The target is a group 1 truncated hemoglobin from Actinomycetes.

Target sequence: MDPTLYDALGGREAIGAAVDGLYGRLLTDPETGPVFEGIDMPRLRNHMISFLAAALGSDLVYAGRDMGDAHAGLHITDRMFDRTAAHLEAVLAQLSVPEALVERVLITIAPLRAAIVHGNALV

Starting nanobody, numbered sequentially: EVQLVESGGGLVQPGGSLRLSCAASYFTFSNSPMSWVRQAPGKGLEWIGRINVDGSTNYNPSLESLVTISRDNSKNTLYLQMNSLRAEDTATYYCARNPFLSTDPSDILNIRVWGQGTTVTVSS

Here is the predicted structure of the unmutated complex.
């Protein structure tokens, strides 16, 4: 069949670079930056790398909590999810990831909106 | 390289109509939500509207009665129909590709892919 998206992007090293770029953009964005006040950023970075690697098809087994549980304390809104996804899109483009792969990554993470934004959903 | 090229601008008399086109290349046009945005001389950017992948549209409420956005995926072309043009509609009109996961149709701050613009002048 095909290499995973994880492999196609360049494995853990590429995911690490993308995560570094992502948080750099998020911290300087006035809409998203305040969410991260008081957060242990090195720990969050490592958690996000492991999560993305697993979500994109790495052989690494992600044994962490459900996506909703992992984000419950961050109060992520639809607007924040949108901006985060747009920053990820920009970072992947800046890293010269081919457009088709960028699209596949974004399509792959799109379903996570429900878990991340609605961790405290009415139902 | 992702590319958007607008055309169809020019001089039009008040009350006239104009259709702008935006030719898209080097990306999968049919998978992308697309926007029109304008900038009047000396003014900031004003969002006109967005057309989604499924063909549904969202418009700036102040312009909704004057504009129609459509797309033709077989030609990789985005369209903006403008009617009953006024002098205040004089602007440079930009075609733009929205981020894939944007849910707020009027949020243009995250748009990275823009055309060069086409200028519309509404004058007697």
């Amino acid at each position: 069949m095909d290499p995973t998206l994880y492999d196609a992007l360049g494995g853990r090293e590429a995911i690490g670079a993308a995560v570094d770029g992502l948080y750099g953009r998020l911290l300087t964005d006035p809409e998203t930056g305040p969410v991260f006040e008081g957060i242990d950023m090195p720990r969050l970075r490592n958690h996000m790398i492991s999560f993305l690697a697993a979500a994109l098809g790495s052989d690494l087994v992600y044994a962490g909590r459900d996506m909703g549980d992992a984000h419950a304390g961050l109060h992520i809104t639809d607007r924040m999810f949108d901006r985060t996804a747009a920053h990820l899109e920009a970072v992947l483009a800046q890293l010269s990831v081919p457009e088709a792969l960028v699209e596949r990554v974004l399509i792959t993470i799109a379903p996570l909106r429900a878990a991340i934004v609605h961790g405290n959903a009415l139902v | 390289e992702v590319q958007l090229v607008e055309s169809g601008g020019g001089l039009v008399q008040p009350g006239g109509s104009l259709r702008l086109s935006c030719a898209a290349s080097y990306f999968t046009f049919s998978n992308s939500p697309m926007s029109w945005v304008r900038q009047a001389p000396g003014k900031g950017l004003e969002w006109i509207g967005r057309i989604n992948v499924d063909g549904s549209t969202n418009y700036n409420p102040s312009l909704e009665s004057l504009v129609t956005i459509s797309r033709d995926n077989s030609k990789n072309t985005l369209y903006l129909q403008m009617n009953s043009l006024r002098a205040e509609d004089t602007a440079t009109y930009y075609c733009a590709r929205n981020p894939f996961l944007s849910t707020d149709p009027s949020d243009i701050l995250n748009i990275r892919v823009w055309g060069q613009g086409t200028t519309v002048t509404v004058s007697s």

All structures and binding outcomes described here are computed, not measured.

The first variant, N31D/L101F/T103I, adds an acid to the binder's CDR1 loop and hydrophobic bulk to CDR3. Its parent, the starting design, has no reliable pose from which to read contacts. The variant is probably a worse binder. It cannot be placed reliably either, so contacts offer no explanation.

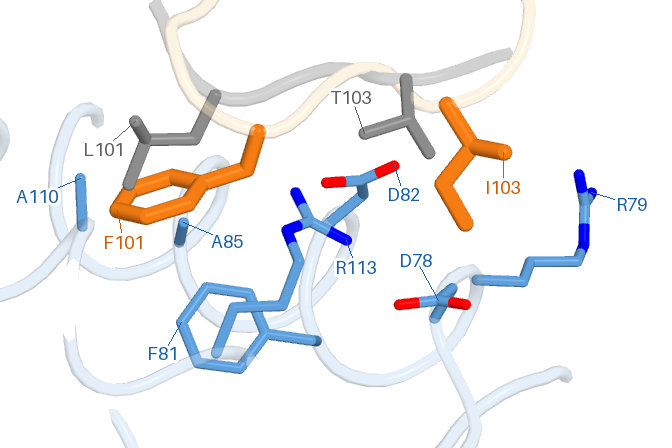
L101F and T103I near target F81, D82 and A85, with old side chains gray, new ones orange and target residues blue. The close-ups each come from a single predicted structure, whose polar contacts are dashed; some don't hold up in repeat predictions, and the text doesn't count them.

S102E replaces a CDR3 serine of unknown contacts with a longer, acidic residue. Its predicted effect is an impairment. The pose remains uncertain, as does the cause.

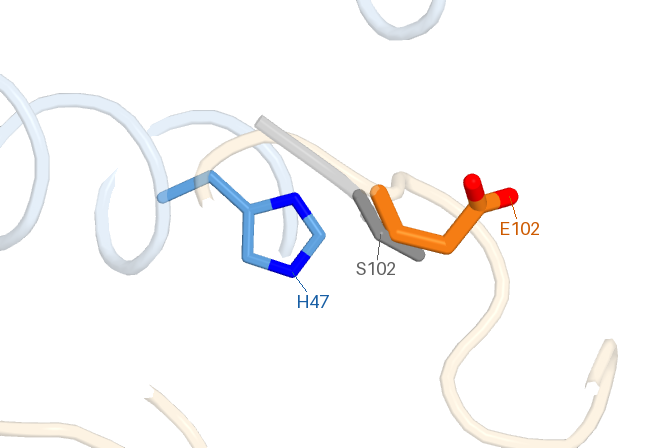
S102E near target H47, with the old binder superposed on the new pose.

F27L/L101G/D104N shrinks two hydrophobic side chains and removes a charge, again at positions with no assignable partners. We would expect weaker binding than the parent's. No dependable pose emerges to explain this, and the starting design is retained.

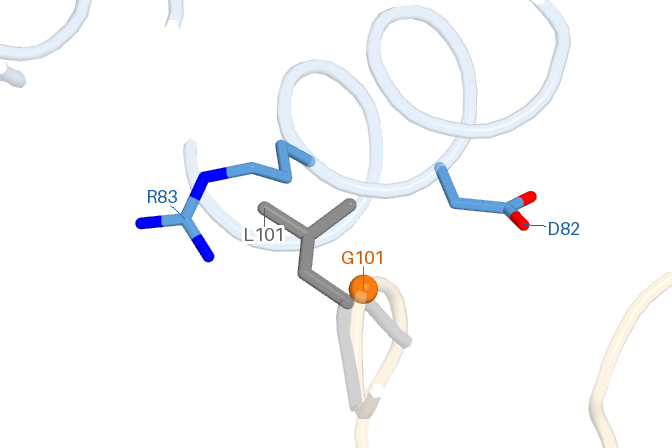
L101G near target D82 and R83, with the old binder superposed on the new pose.

L101F alone exchanges the unplaced CDR3 leucine for an aromatic residue. In this binder, it greatly boosts predicted binding, and the variant becomes the parent. A defined pose appears, with F101 against target F81, D82, A85, L106, I109 and A110. The ring plausibly anchors the loop in this largely hydrophobic patch between helices.

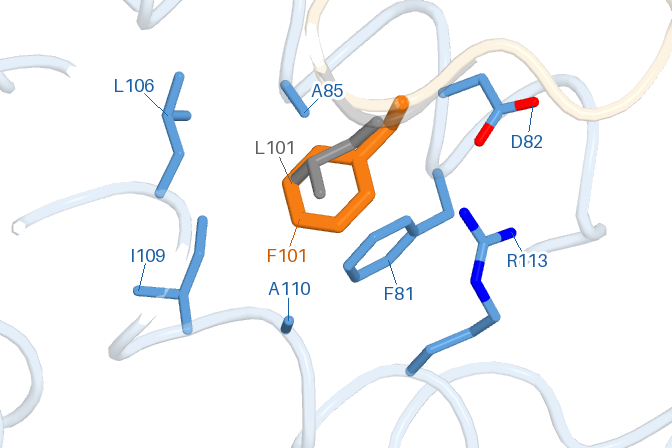
L101F among target F81, A85, L106, I109 and A110.

F100I/F101L/N110L alters that ring and two other CDR3 residues. In the parent, F100 lies against target L106 and I107 and makes a backbone hydrogen bond to target E89, while N110 hydrogen-bonds to target R83 and contacts A86. The variant's computed binding is judged better, and all three mutations are carried forward. I100 keeps the backbone bond but rests on target E89 and E103. L101 contacts target A85, L106 and A110, and its backbone bonds to target R113. L110 lies on target R83 and A86, where a nonpolar side chain may fit well. Binder T28 and R97 replace N31 as partners of target E103. No mutation can be credited individually.

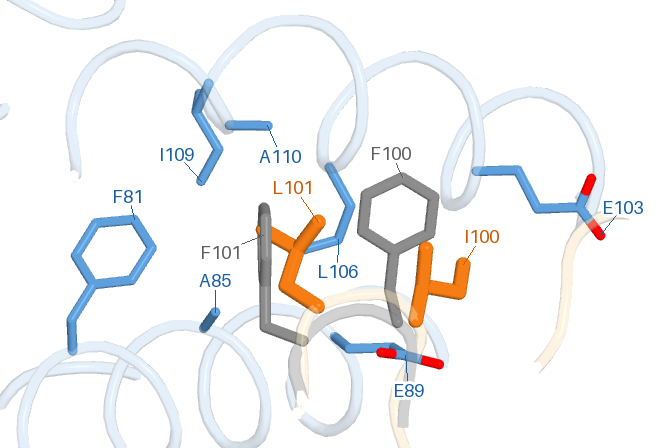
F101L and F100I near target A85, E89, E103 and L106.

I100Y/S102M/L109S changes the isoleucine on target E89 and E103, a serine that grazes target D82, and a leucine with no stable contact. The variant is probably a much better binder and becomes the parent. Y100 reaches target L106 and I107, M102 rests against target D82, and S109 hydrogen-bonds to target R83. Binder N31 regains target E103, while binder R97 switches to target E89. Engaging two previously little-used positions may explain the gain, although the mutations are not separated here.

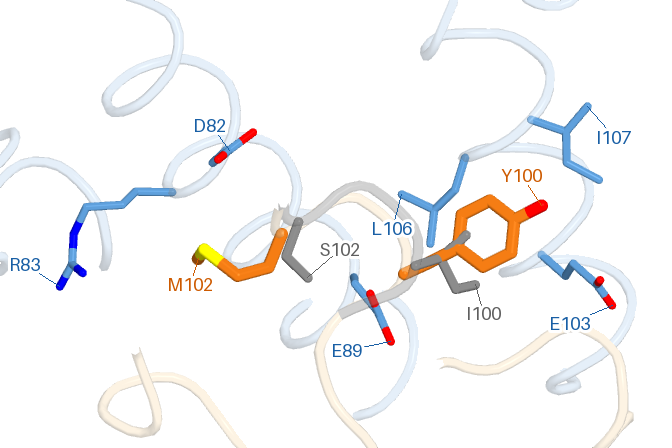
I100Y and S102M near target D82, E89, L106 and I107.

N98S/L101F/M102S affects an asparagine that brushes target E89, the leucine in the hydrophobic patch, and the methionine on target D82. The prediction is a large impairment. S98 has no lasting contact, and S102 hardly reaches target D82. F101 adds target F81 but lacks the backbone bond to R113. Since phenylalanine helped earlier, either its value depends on the surrounding loop or the other mutations outweigh it.

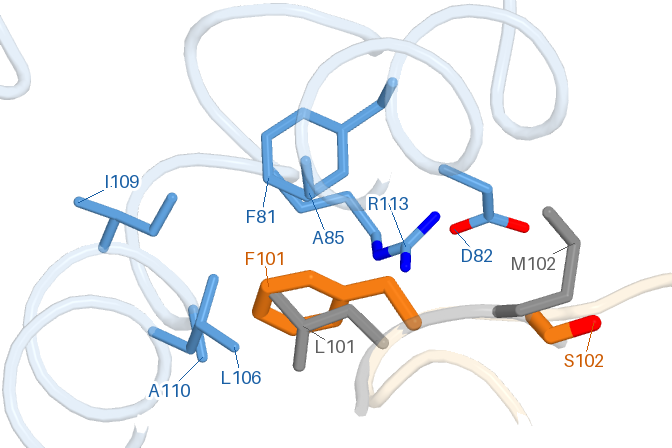
L101F and M102S near target F81, D82 and R113.

L110W enlarges the leucine lying on target R83, A86 and H87. We would expect far weaker binding than the parent's. Tryptophan touches the same three residues, but binder R97, P99 and Y100 lose their contacts with target E89, A86 and I107, respectively. The bulky ring probably displaces the rest of the loop.

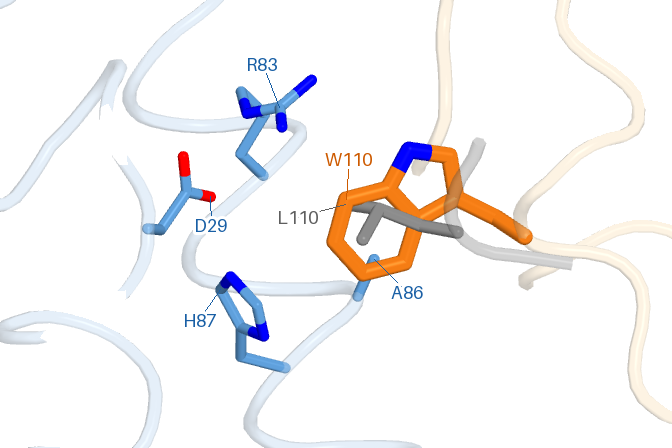
L110W near target R83, A86 and H87.

F27N/R97K/M102K replaces a phenylalanine that grazes target E99, an arginine bridging target E89 and E99, and the methionine on target D82. In this binder, the combination is predicted to reduce binding. N27 makes no stable contact, K97 pairs only with target E89, and K102 scarcely meets target D82. Binder Y100 and L101 also lose hydrophobic contacts. Lysine may be less able than arginine to span two acids, though its effect is not isolated.

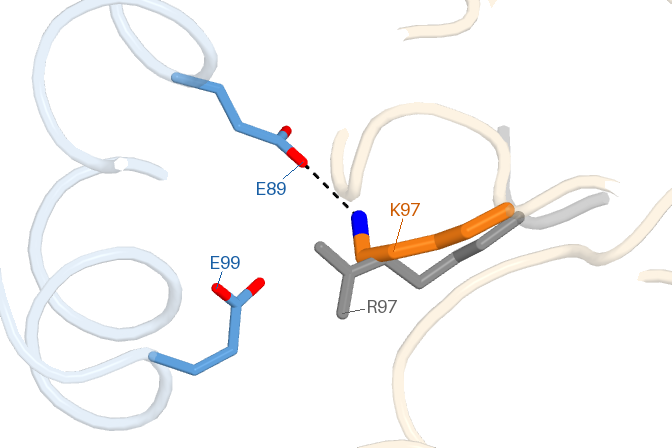
R97K near target E89 and E99.

R97H/M102N/R112K changes the methionine on target D82 and both arginines that form salt bridges with target E89 and E99. Binder R112 also rests on target A90. Modelled binding is judged far worse than the parent's, and no reliable pose remains. Weakened charge pairing is a plausible cause, since histidine is mostly neutral and lysine offers fewer hydrogen bonds.

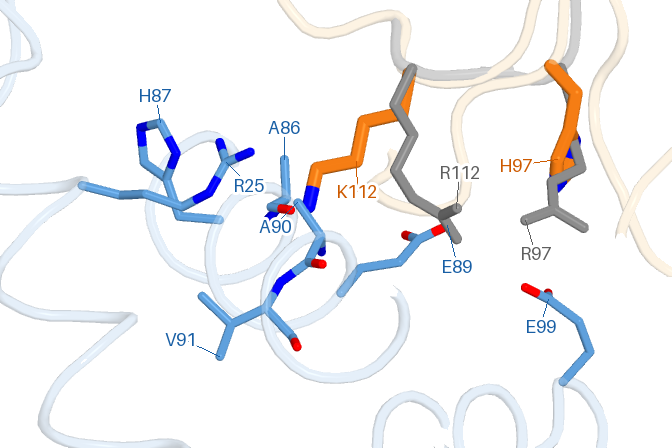
R112K and R97H near target E89, A90 and E99, with the variant superposed on the parent's pose.

N98R/T103I/R112Y alters the asparagine beside target E89, the bridging R112, and a threonine that bonds to target D82 through both backbone and side chain. The variant is probably a much worse binder, and its placement is uncertain. Isoleucine lacks the hydroxyl and tyrosine the charge that the parent uses, and an arginine at 98 apparently cannot compensate.

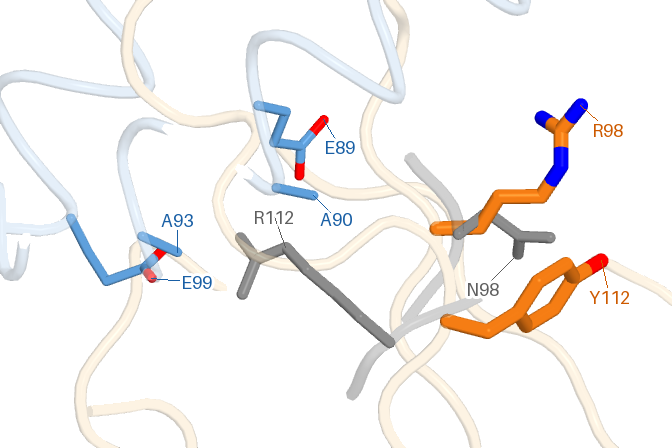
R112Y and N98R near target E89, A90 and E99, with the variant superposed on the parent's pose.

Y26G removes a CDR1 ring that only skims target E99. The predicted effect is neutral, and the parent is kept. Glycine is similarly peripheral, and binder T28 gains a hydrogen bond to target E103. The ring seems to contribute little.

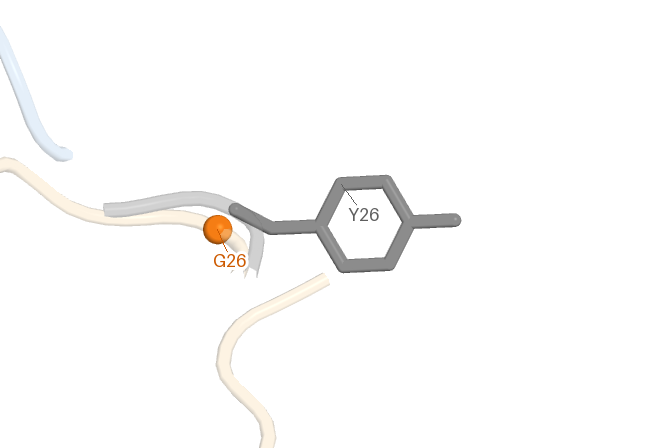
Y26G, with no target residue close enough to be drawn.

P99H replaces the CDR3 proline resting on target A86. We would expect much weaker binding than the parent's. Histidine keeps that contact and hydrogen-bonds to target E89. However, binder Y100 loses its backbone bond to that glutamate and its contact with target I107, and binder L101 leaves target L106. Proline probably holds the loop in a shape that seats these neighbors.

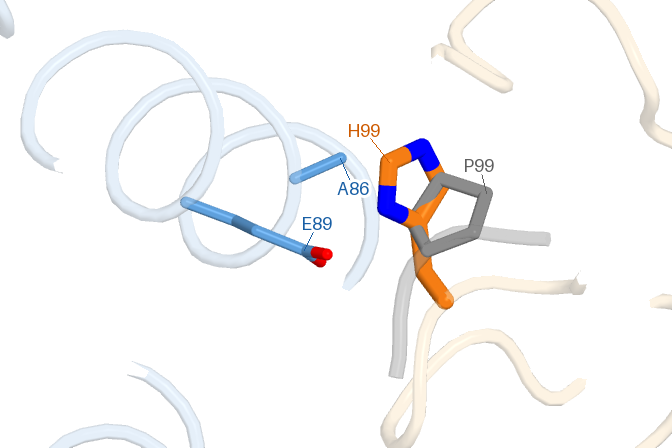
P99H near target A86 and E89.

T28Y/P99N/R112L changes the same proline, a threonine marginally touching target E103, and one arginine paired with target E89 and E99. In this binder, the set sharply reduces predicted binding. No trustworthy pose remains, perhaps because loop rigidity and a positive charge are lost together.

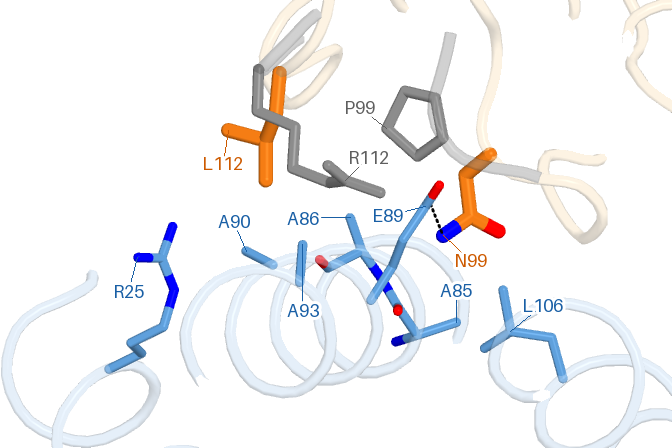
R112L and P99N near target A86, E89 and A90.

Y100I replaces the tyrosine on target L106 and I107. Computed binding is judged about equivalent, and the parent stays. Isoleucine preserves the backbone bond to target E89 and lies against target E89 and E103, while binder T28 and R97 again take over E103 from N31. The two arrangements appear interchangeable, suggesting that the earlier gain from I100Y/S102M/L109S owes more to one or both of the other mutations.

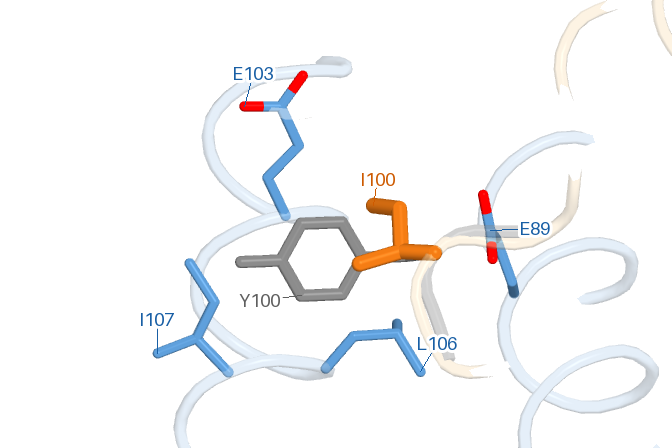
Y100I near target E89, E103, L106 and I107.

N31E/M102S/D104Y alters an asparagine hydrogen-bonded to target E103, the methionine on target D82, and an aspartate salt-bridged to target R79. The variant is probably a much worse binder. E31 brings a like charge close to target E103, S102 only brushes target D82, and Y104 contacts target R79 without pairing with its charge. Repulsion, reduced packing and the lost salt bridge could each contribute.

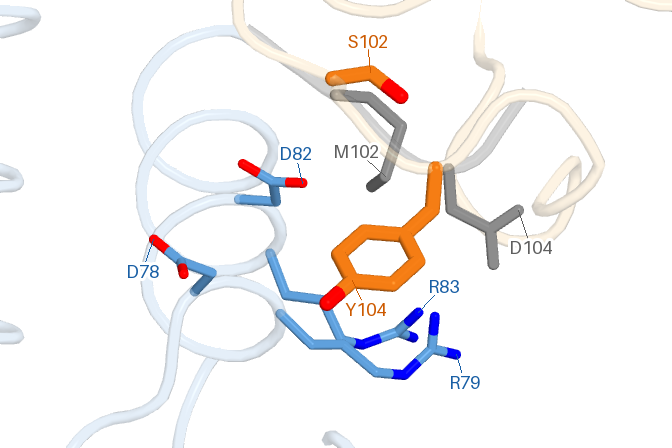
D104Y and M102S near target R79, D82 and R83.

M102H/L110Q/R112I changes the methionine on target D82, the leucine on target R83, A86 and H87, and an arginine bridging target E89 and E99. A large impairment is predicted, and the variant cannot be placed with confidence. Every variant that replaces R112 shares this loss of pose, which implicates the arginine, although it is never mutated alone.

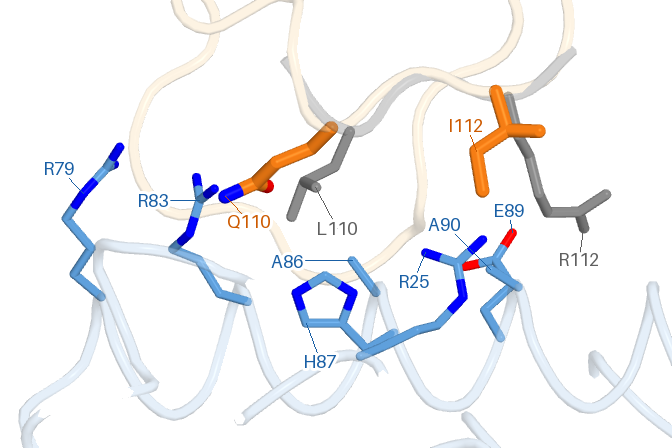
L110Q and R112I near target R83, A86, H87 and E89, with the variant superposed on the parent's pose.

The best design overall is the parent established by I100Y/S102M/L109S. It differs from the start by F100Y/S102M/L109S/N110L, has a confidently modelled interface, and is predicted to bind far better.

Final sequence: EVQLVESGGGLVQPGGSLRLSCAASYFTFSNSPMSWVRQAPGKGLEWIGRINVDGSTNYNPSLESLVTISRDNSKNTLYLQMNSLRAEDTATYYCARNPYLMTDPSDISLIRVWGQGTTVTVSS

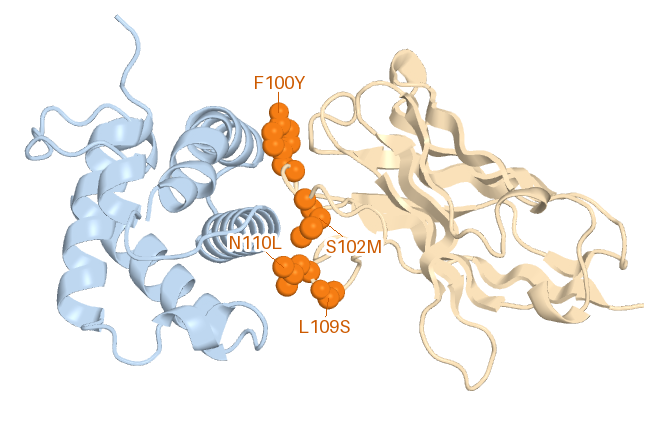
The final complex, with the target pale blue, the binder pale orange and side chains that differ from the start as orange spheres.

The predictions favor a CDR3 that lays hydrophobic residues across the target's helices and matches the charges on either side. At the center, binder P99 rests on target A86, and binder L101 occupies the patch formed by target A85, L106, I109 and A110. Phenylalanine at 101 helps the starting loop but shows no advantage in later combinations. Position 100 accepts tyrosine or isoleucine, both keeping the backbone bond to target E89, and position 110 suits a medium-sized nonpolar residue such as leucine.

Around this core, the favored design pairs R97 and R112 with target E89 and E99, and directs D104 and D107 toward target R79, with D107 also reaching target R83. It places M102 and T103 on target D82, and uses small, neutral hydrogen-bonding residues at 109 and 31 for target R83 and E103, respectively. These preferences rest on modelled contacts and combined mutations. Single mutations argue directly against histidine at 99 and tryptophan at 110. More tentatively, the predictions disfavor replacing either arginine, giving up M102, T103 or D104, and placing an acid beside target E103.